The target was an Hpt domain-containing protein from Eubacteriales incertae sedis, possibly just one domain of it. The site was a mostly helical surface, with hydrophobic side chains lying among lysines and arginines.

Target sequence: MEMKTALALGKAGVDTEAALRRLGGNTMLYEKVLIKFLDDQSFSEIGPALEQDDFETALKAAHTLKGVSANLGMNRLADACARIVSQIRAEKTEEAKTAYPELADAYNAVCAVLADEKADE

Starting nanobody: QVQLQESGGGLVQAGGSLRLSCAASGRDSGDSMMGWYRQAPGKERELVATIISKGLAVYADSVRGRFTIARDNAKNTVYLQMNSLNPEDTAVYYCNANVPDDDTTSPSEYWGQGTQVTVSS

Predicted structure:
Amino acid sequence: MEMKTALALGKAGVDTEAALRRLGGNTMLYEKVLIKFLDDQSFSEIGPALEQDDFETALKAAHTLKGVSANLGMNRLADACARIVSQIRAEKTEEAKTAYPELADAYNAVCAVLADEKADE
Amino acid sequence: QVQLQESGGGLVQAGGSLRLSCAASGRDSGDSMMGWYRQAPGKERELVATIISKGLAVYADSVRGRFTIARDNAKNTVYLQMNSLNPEDTAVYYCNANVPDDDTTSPSEYWGQGTQVTVSS
Repeated sequence: MEMKTALALGKAGVDTEAALRRLGGNTMLYEKVLIKFLDDQSFSEIGPALEQDDFETALKAAHTLKGVSANLGMNRLADACARIVSQIRAEKTEEAKTAYPELADAYNAVCAVLADEKADE
Repeated sequence: QVQLQESGGGLVQAGGSLRLSCAASGRDSGDSMMGWYRQAPGKERELVATIISKGLAVYADSVRGRFTIARDNAKNTVYLQMNSLNPEDTAVYYCNANVPDDDTTSPSEYWGQGTQVTVSS
């Protein structure tokens, strides 16, 4: 992984060293998994579900995204997902809606870096 | 705490197939990153395949096209289907899980005790 990419991921809230360690130190596999993350559908379900007061769907999608992002070292995104999961479970549903913009910001920050990386092949 | 139980190892002739299983017990690990490492005599342990979520799996280049990882969430079990085995696949195969905590972003790491796969020419 190039230093430039690692620094950009770090600015997006990604702990690349911890995630790389969880993948056996295999940098090429970690990079492949990060690109495949762009295909994850969990994020796209959260916003619409919250808008429709479908908190069961929102909880399920946010919990899935939390697990994926945590394992890939996307700590900012994982924290934002965990907050929404916790708030829905506590029936603080208006607070979950208020917390959604930070989740979206964390997601978009990671995906912007990964989209640039995919284009540079 | 999560406990991992591997099964399915054994002796097989070159060109043959084996299916490894890893059952997780203890707590819900449905959003865990689960996978397989192997260690051949005189070599370092290497990642073989890992699955982070449905549709998000990666493989070492040496096994791509021959091995398939799959997860059955209802049984909390991950499988490694190994086809077209050759003597260089001989190793102890270890199940690995990285399980996100609800309260932290650092997944906890768990290992099985290993299962021997021996491929004779």

Numbering runs sequentially along each chain, without an antibody scheme. Every structure and outcome here was computed, and none was tested experimentally.

The nanobody's CDR2 lay against the target's Val33, Lys36 and Val68, its framework reached target Leu23, Leu29 and Lys32, and its CDR3 ran past target Lys66, Ala70 and Arg89. Each variant was built on, and compared with, the best design so far, called the template.

## Variant 1: Ile52Glu

With Ile52Glu in CDR2, the nanobody was predicted to bind far worse, and the starting design remained the template. Isoleucine had rested on the target's Val33 and Val68, whereas glutamate only grazed Val68. Binder Met33 also lost its packing on target Arg22 and Leu23. New hydrogen bonds elsewhere apparently could not offset putting a charge against a hydrophobic patch.

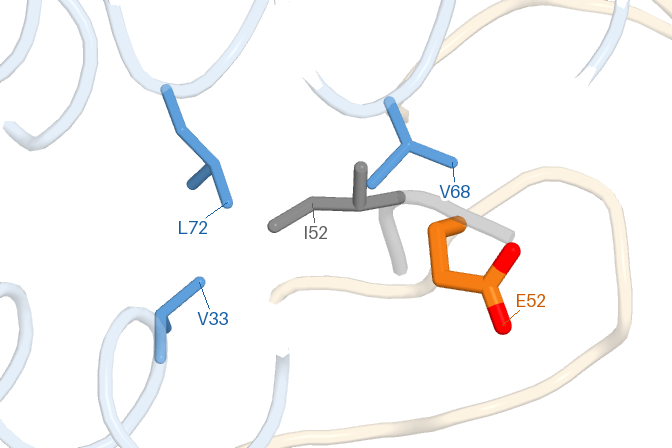
Ile52Glu beside target Val33, Val68 and Leu72, with the old side chain gray, the new one orange and target residues blue. The close-ups each come from a single predicted structure, whose polar contacts are dashed; the text goes by what most predictions agree on, which may be fewer bonds.

## Variant 2: Leu56Ile and Val58Ala

Leu56Ile and Val58Ala, both in CDR2, were together predicted to bind better, and became part of the template. Position 56 kept its contact with target Lys36. Position 58 traded the target's Val33 and Lys36 for Leu29, while binder Thr50 gained packing on target Leu23 and Leu29. The smaller alanine may have let this face settle closer, though neither change was tried alone.

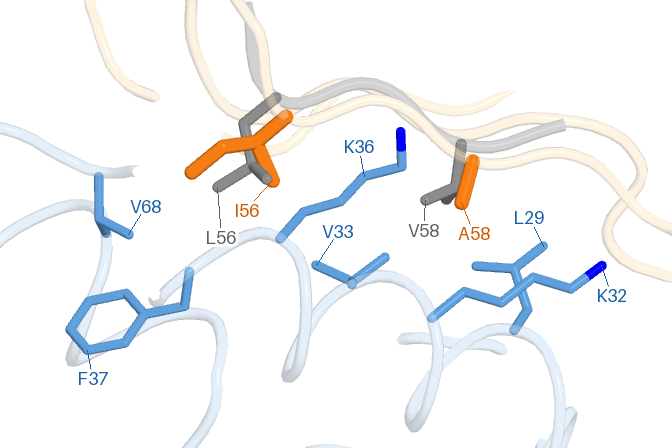
Leu56Ile and Val58Ala near target Leu29, Lys32, Val33 and Lys36.

## Variant 3: Ala58Tyr

Ala58Tyr was predicted to bind far worse and was dropped. Beyond target Leu29, which alanine had touched, the ring reached Lys32 and Val33. But binder Thr50 came away from target Leu29, and binder Tyr37 from target Gly24. The bulky residue probably propped the surfaces apart, gaining contacts at its neighbors' expense.

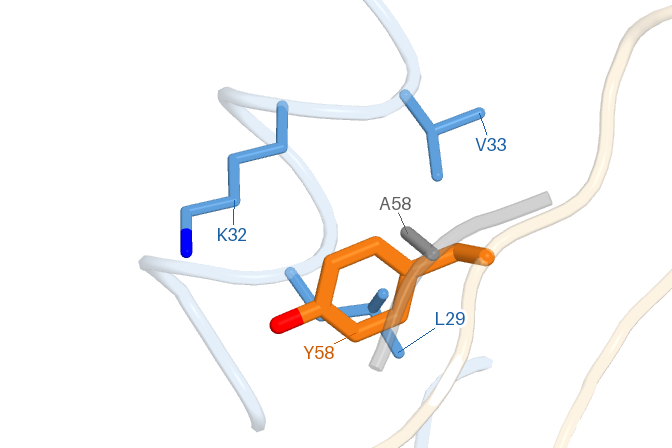
Ala58Tyr with target Leu29, Lys32 and Val33.

## Variant 4: Ile56Val and Tyr59Lys

Ile56Val with Tyr59Lys in CDR2 left predicted binding about the same, so the template stood. Valine still lay against target Lys36 and added Phe37. Position 59 kept its hydrogen bond to target Lys32, a bond made through the binder's backbone, which lysine could supply as readily as tyrosine.

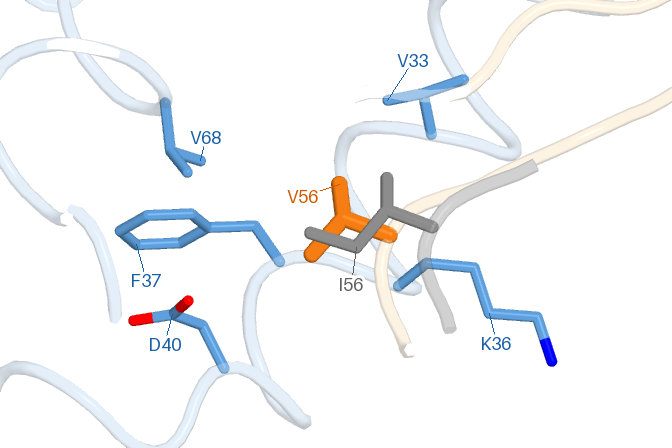
Ile56Val among target Val33, Lys36, Phe37 and Asp40.

## Variant 5: Ile52Val, Pro100Phe and Asp101Ser

This variant combined Ile52Val with the CDR3 changes Pro100Phe and Asp101Ser; it was predicted to bind worse and was set aside. Valine kept target Val68 but lost Leu72. Where proline had sat on target Gly67, phenylalanine reached Arg22, Ala70 and Asn71, and binder Pro107 lost Ala70 and Asn71. Serine preserved the backbone bond to target Lys66. Thinner packing at 52 or crowding at 100 could have been responsible.

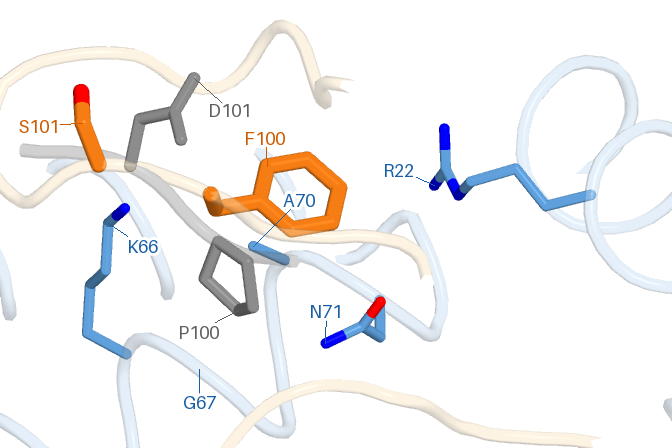
Pro100Phe and Asp101Ser near target Arg22, Lys66, Gly67, Ala70 and Asn71.

## Variant 6: Met33Phe

Predicted binding was far worse with Met33Phe in CDR1, which was not kept. Methionine had nestled against the target's Arg22, Leu23 and Asn71. Phenylalanine exchanged Arg22 for Leu72, and binder Thr50 lost target Leu29. Both side chains are hydrophobic, so the likely difficulty was the shape of a broad, rigid ring.

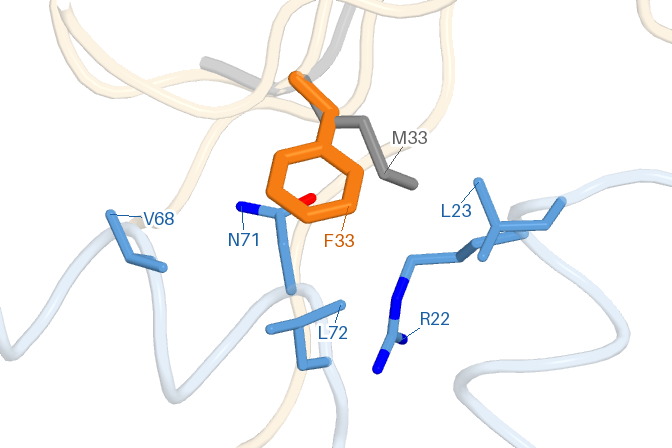
Met33Phe among target Arg22, Leu23, Asn71 and Leu72.

## Variant 7: Asp102Glu

Asp102Glu in CDR3 made little difference to predicted binding, and the template was unchanged. Aspartate had only brushed the target's Lys66 and Arg89; glutamate made a backbone hydrogen bond to the former and a salt bridge with the latter. Meanwhile binder Pro100 lost target Gly67 and binder Pro107 lost target Ala70, perhaps cancelling the gain.

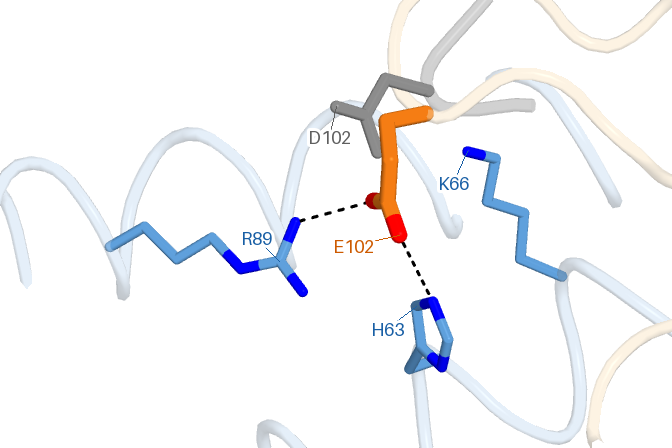
Asp102Glu with target His63, Lys66 and Arg89.

## Variant 8: Ser53Trp, Tyr59Leu and Asp101Pro

Ser53Trp, Tyr59Leu and Asp101Pro gave a nanobody predicted to bind worse, and none was retained. Tryptophan, like serine, scarcely met target Val68, and leucine kept the backbone bond to target Lys32. Position 101 lost its backbone bond to target Lys66. Proline restricts a loop's shape, making it a plausible cause, but its effect was not isolated.

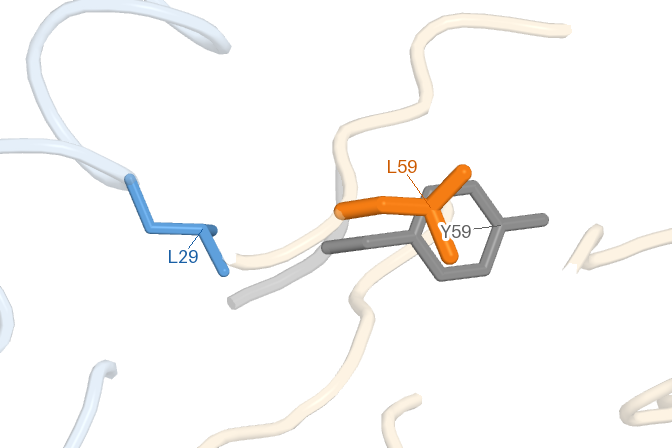
Tyr59Leu beside target Leu29.

## Variant 9: Pro100Val

Pro100Val in CDR3 was predicted to bind better, and this variant became the template. The side chain's contact moved from target Gly67 to Ala70. Binder Asp31 and Asp102 gained hydrogen bonds to target His63, and the backbone of binder Thr104 bonded to target Lys66. Replacing proline with a compact hydrophobic residue may have freed the loop to fit the helix.

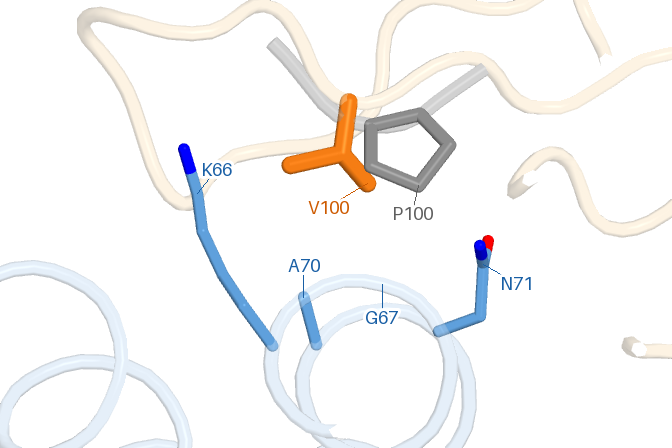
Pro100Val against target Lys66, Gly67, Ala70 and Asn71.

## Variant 10: Asn96His

Asn96His, at the base of CDR3, was predicted to bind worse, so asparagine stayed. Both residues made only glancing contact with target Arg22, and the contacts did not explain the decline.

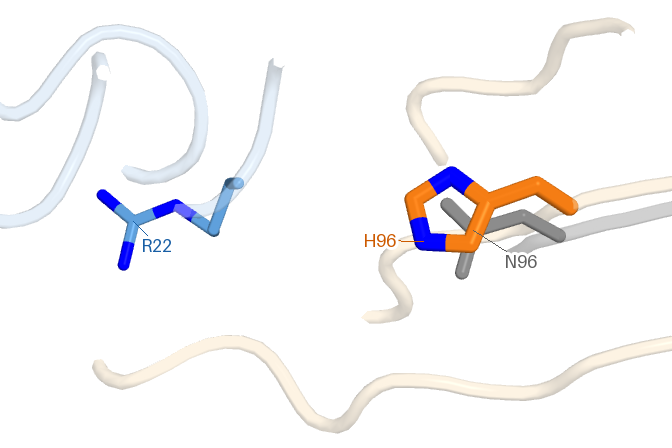
Asn96His near target Arg22.

## Variant 11: Ala57Lys

Predicted binding was essentially unchanged by Ala57Lys in CDR2, and it was not adopted. Alanine had skimmed target Lys36, and lysine merely skimmed Lys36 and Val33. This side chain seemed to contribute little to the interface.

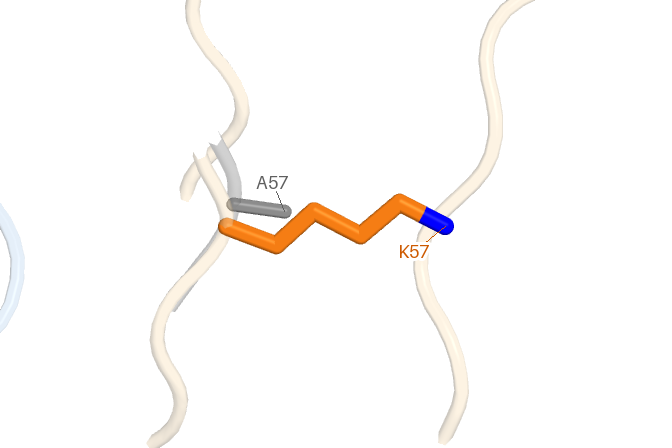
Ala57Lys, with no target residue close enough to be drawn.

## Variant 12: Met34Leu, Ser53Arg and Pro107Val

Met34Leu, Ser53Arg and Pro107Val, one in each CDR, were jointly predicted to bind better, and all entered the template. Position 34 had no steady target contact either way. Serine 53 had hardly reached the target's Asp40, Thr64 and Val68, but arginine formed a salt bridge with Asp40 and lay along the other two. Position 107 kept target Arg22 and Ala70 while losing Asn71. Nearby, binder Ile56 gained target Asp40, and binder Ala58 shifted from target Leu29 to Lys32. The arginine offered an appealing explanation, although it was never tested alone.

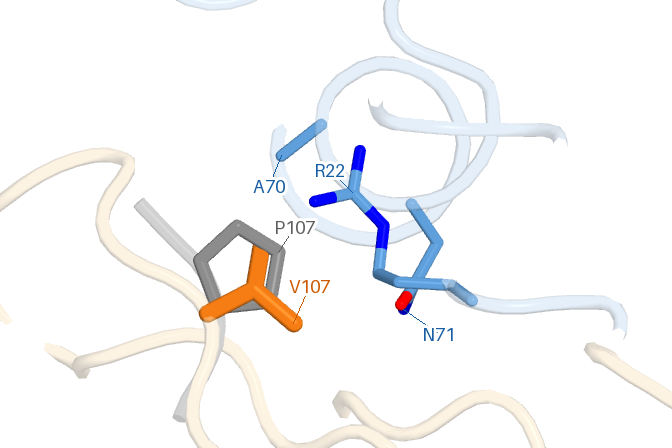
Pro107Val with target Arg22, Ala70 and Asn71.

## Variant 13: Asp31Ser, Ile56Trp and Thr105Glu

Asp31Ser in CDR1, Ile56Trp in CDR2 and Thr105Glu in CDR3 were together predicted to bind far worse and were discarded. Serine lost the hydrogen bond to target His63. Tryptophan added target Lys36 and Phe37 to its contacts, but binder Ala58 and Tyr59 let go of target Lys32. Glutamate replaced threonine's hydrogen bond to target Asp79 with a close approach of like charges. Any of these could have contributed.

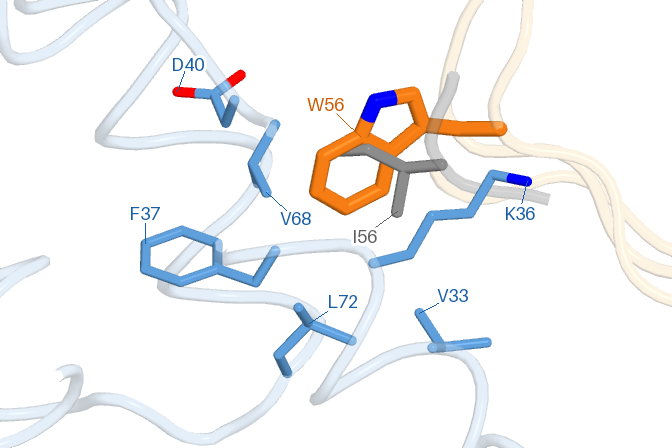
Ile56Trp among target Lys36, Phe37, Asp40 and Val68.

## Variant 14: Ala58Asn

With Ala58Asn, the design was predicted to bind worse, and alanine was retained. Asparagine touched target Leu29 as well as Lys32, but binder Tyr59 lost its backbone bond to Lys32. As with tyrosine at 58, a larger side chain seemed to disturb its neighbors.

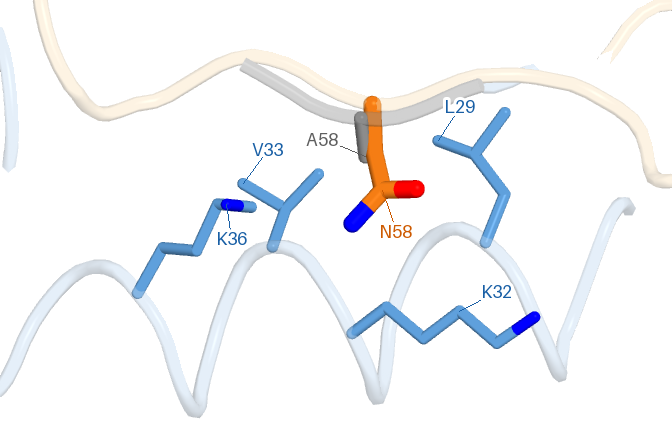
Ala58Asn near target Leu29, Lys32, Val33 and Lys36.

## Variant 15: Met33Leu

Met33Leu was predicted to bind about as well as the template, which kept methionine. Leucine reproduced the packing on target Arg22, Leu23 and Asn71. Set beside the phenylalanine result, this suggested room for a medium aliphatic side chain but not an aromatic ring.

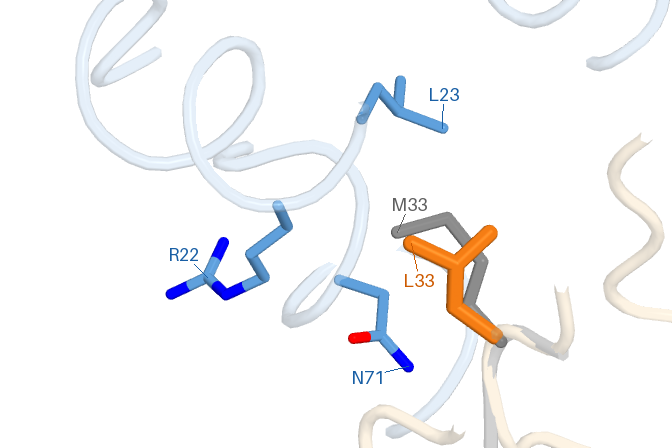
Met33Leu against target Arg22, Leu23 and Asn71.

## Variant 16: Thr104Ser

Thr104Ser in CDR3 had no clear effect on predicted binding and was not carried forward. The hydrogen bond to target Lys66 came from the binder's backbone and survived, so threonine's methyl group appeared dispensable.

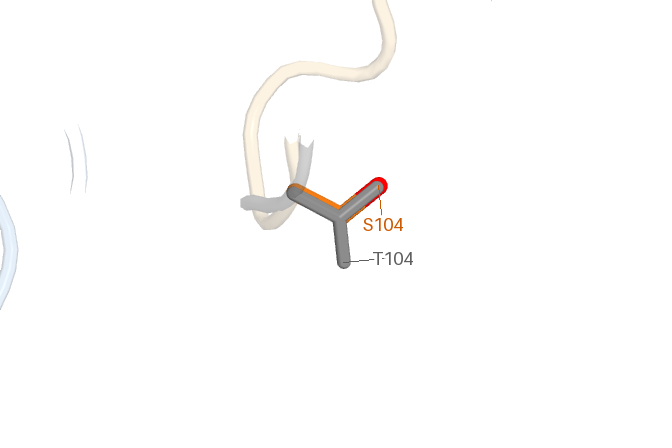
Thr104Ser, with no target residue near enough to be shown.

## Variant 17: Thr104Ser and Ser106Asp

Pairing Thr104Ser with Ser106Asp also left predicted binding about level, and the template stood. Serine 104 again bonded to target Lys66, while neither residue at 106 steadily touched the target. Binder Asp103 lost its salt bridge with target Arg89 at no evident cost, perhaps because binder Asp102 still paired with that arginine.

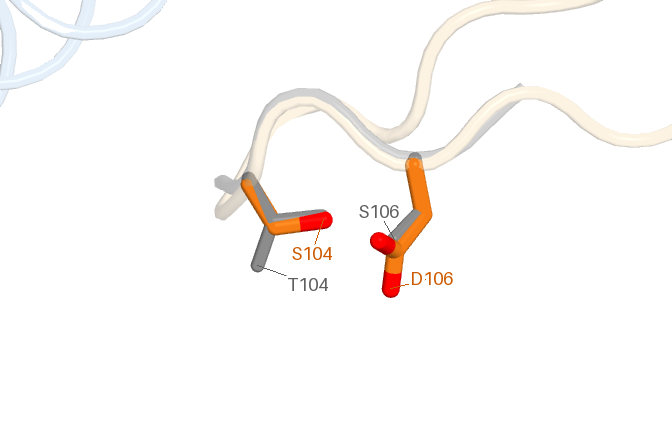
Thr104Ser and Ser106Asp, with no target residue within drawing range.

## Variant 18: Ile52Phe, Tyr59Phe and Asp101Gly

Ile52Phe, Tyr59Phe and Asp101Gly were predicted, as a set, to bind worse and were not kept. Positions 59 and 101 retained their backbone bonds to target Lys32 and Lys66. Phenylalanine 52 spread from the target's Val68 and Leu72 onto Val33 and Asn71, but binder Arg53 lost both its salt bridge with target Asp40 and its packing on Thr64. The ring may have displaced CDR2, though the other changes could also have mattered.

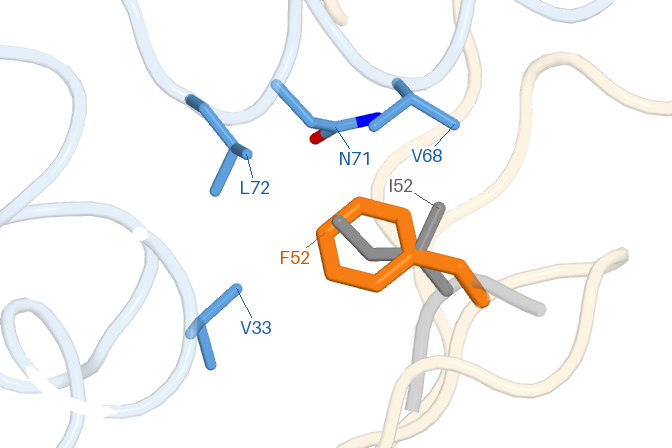
Ile52Phe among target Val33, Val68, Asn71 and Leu72.

## The resulting design

The best design was variant 12, carrying Met34Leu, Ser53Arg, Leu56Ile, Val58Ala, Pro100Val and Pro107Val. It was predicted to bind far better than the starting nanobody, and its interface was modelled with confidence.

Final sequence: QVQLQESGGGLVQAGGSLRLSCAASGRDSGDSMLGWYRQAPGKERELVATIIRKGIAAYADSVRGRFTIARDNAKNTVYLQMNSLNPEDTAVYYCNANVVDDDTTSVSEYWGQGTQVTVSS

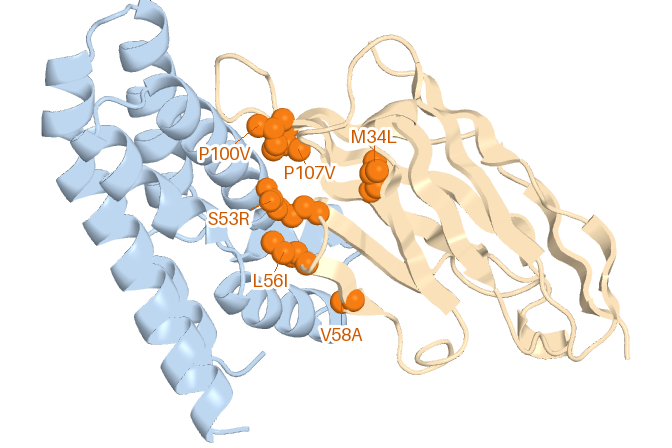
The final complex, with the target pale blue, the binder pale orange and side chains that differ from the start as orange spheres.

## What this target wanted

The predictions favored compact, aliphatic side chains at the center of the interface. These were methionine or leucine at binder position 33 against target Leu23, isoleucine at 52 on target Val68 and Leu72, alanine at 58 beside target Lys32, and valine at 100 on target Gly67 and Ala70. Isoleucine at 56 and valine at 107 also fitted, though each arrived with other changes. Binder Tyr37 and Leu47 supported this core from the framework.

Around it, the favored design matched the target's polar groups: binder Arg53 with target Asp40, binder Asp61 with target Lys32, binder Asp102 with target Arg89, binder Asp31 with target His63, and binder Thr105 with target Asp79. Positions 59, 101 and 104 bonded through their backbones, and the side chains at 57, 59 and 104 showed some freedom.

The predictions argued against a negative charge at binder position 52, an aromatic ring at 33, larger residues at 58 and histidine at 96. Less certainly, since they appeared only in combinations, they disfavored aromatic rings at 52, 53, 56 and 100, proline at 101, and an acid facing target Asp79. Bigger side chains often touched more of the target, yet when their neighbors lost contact in exchange, predicted binding tended to suffer.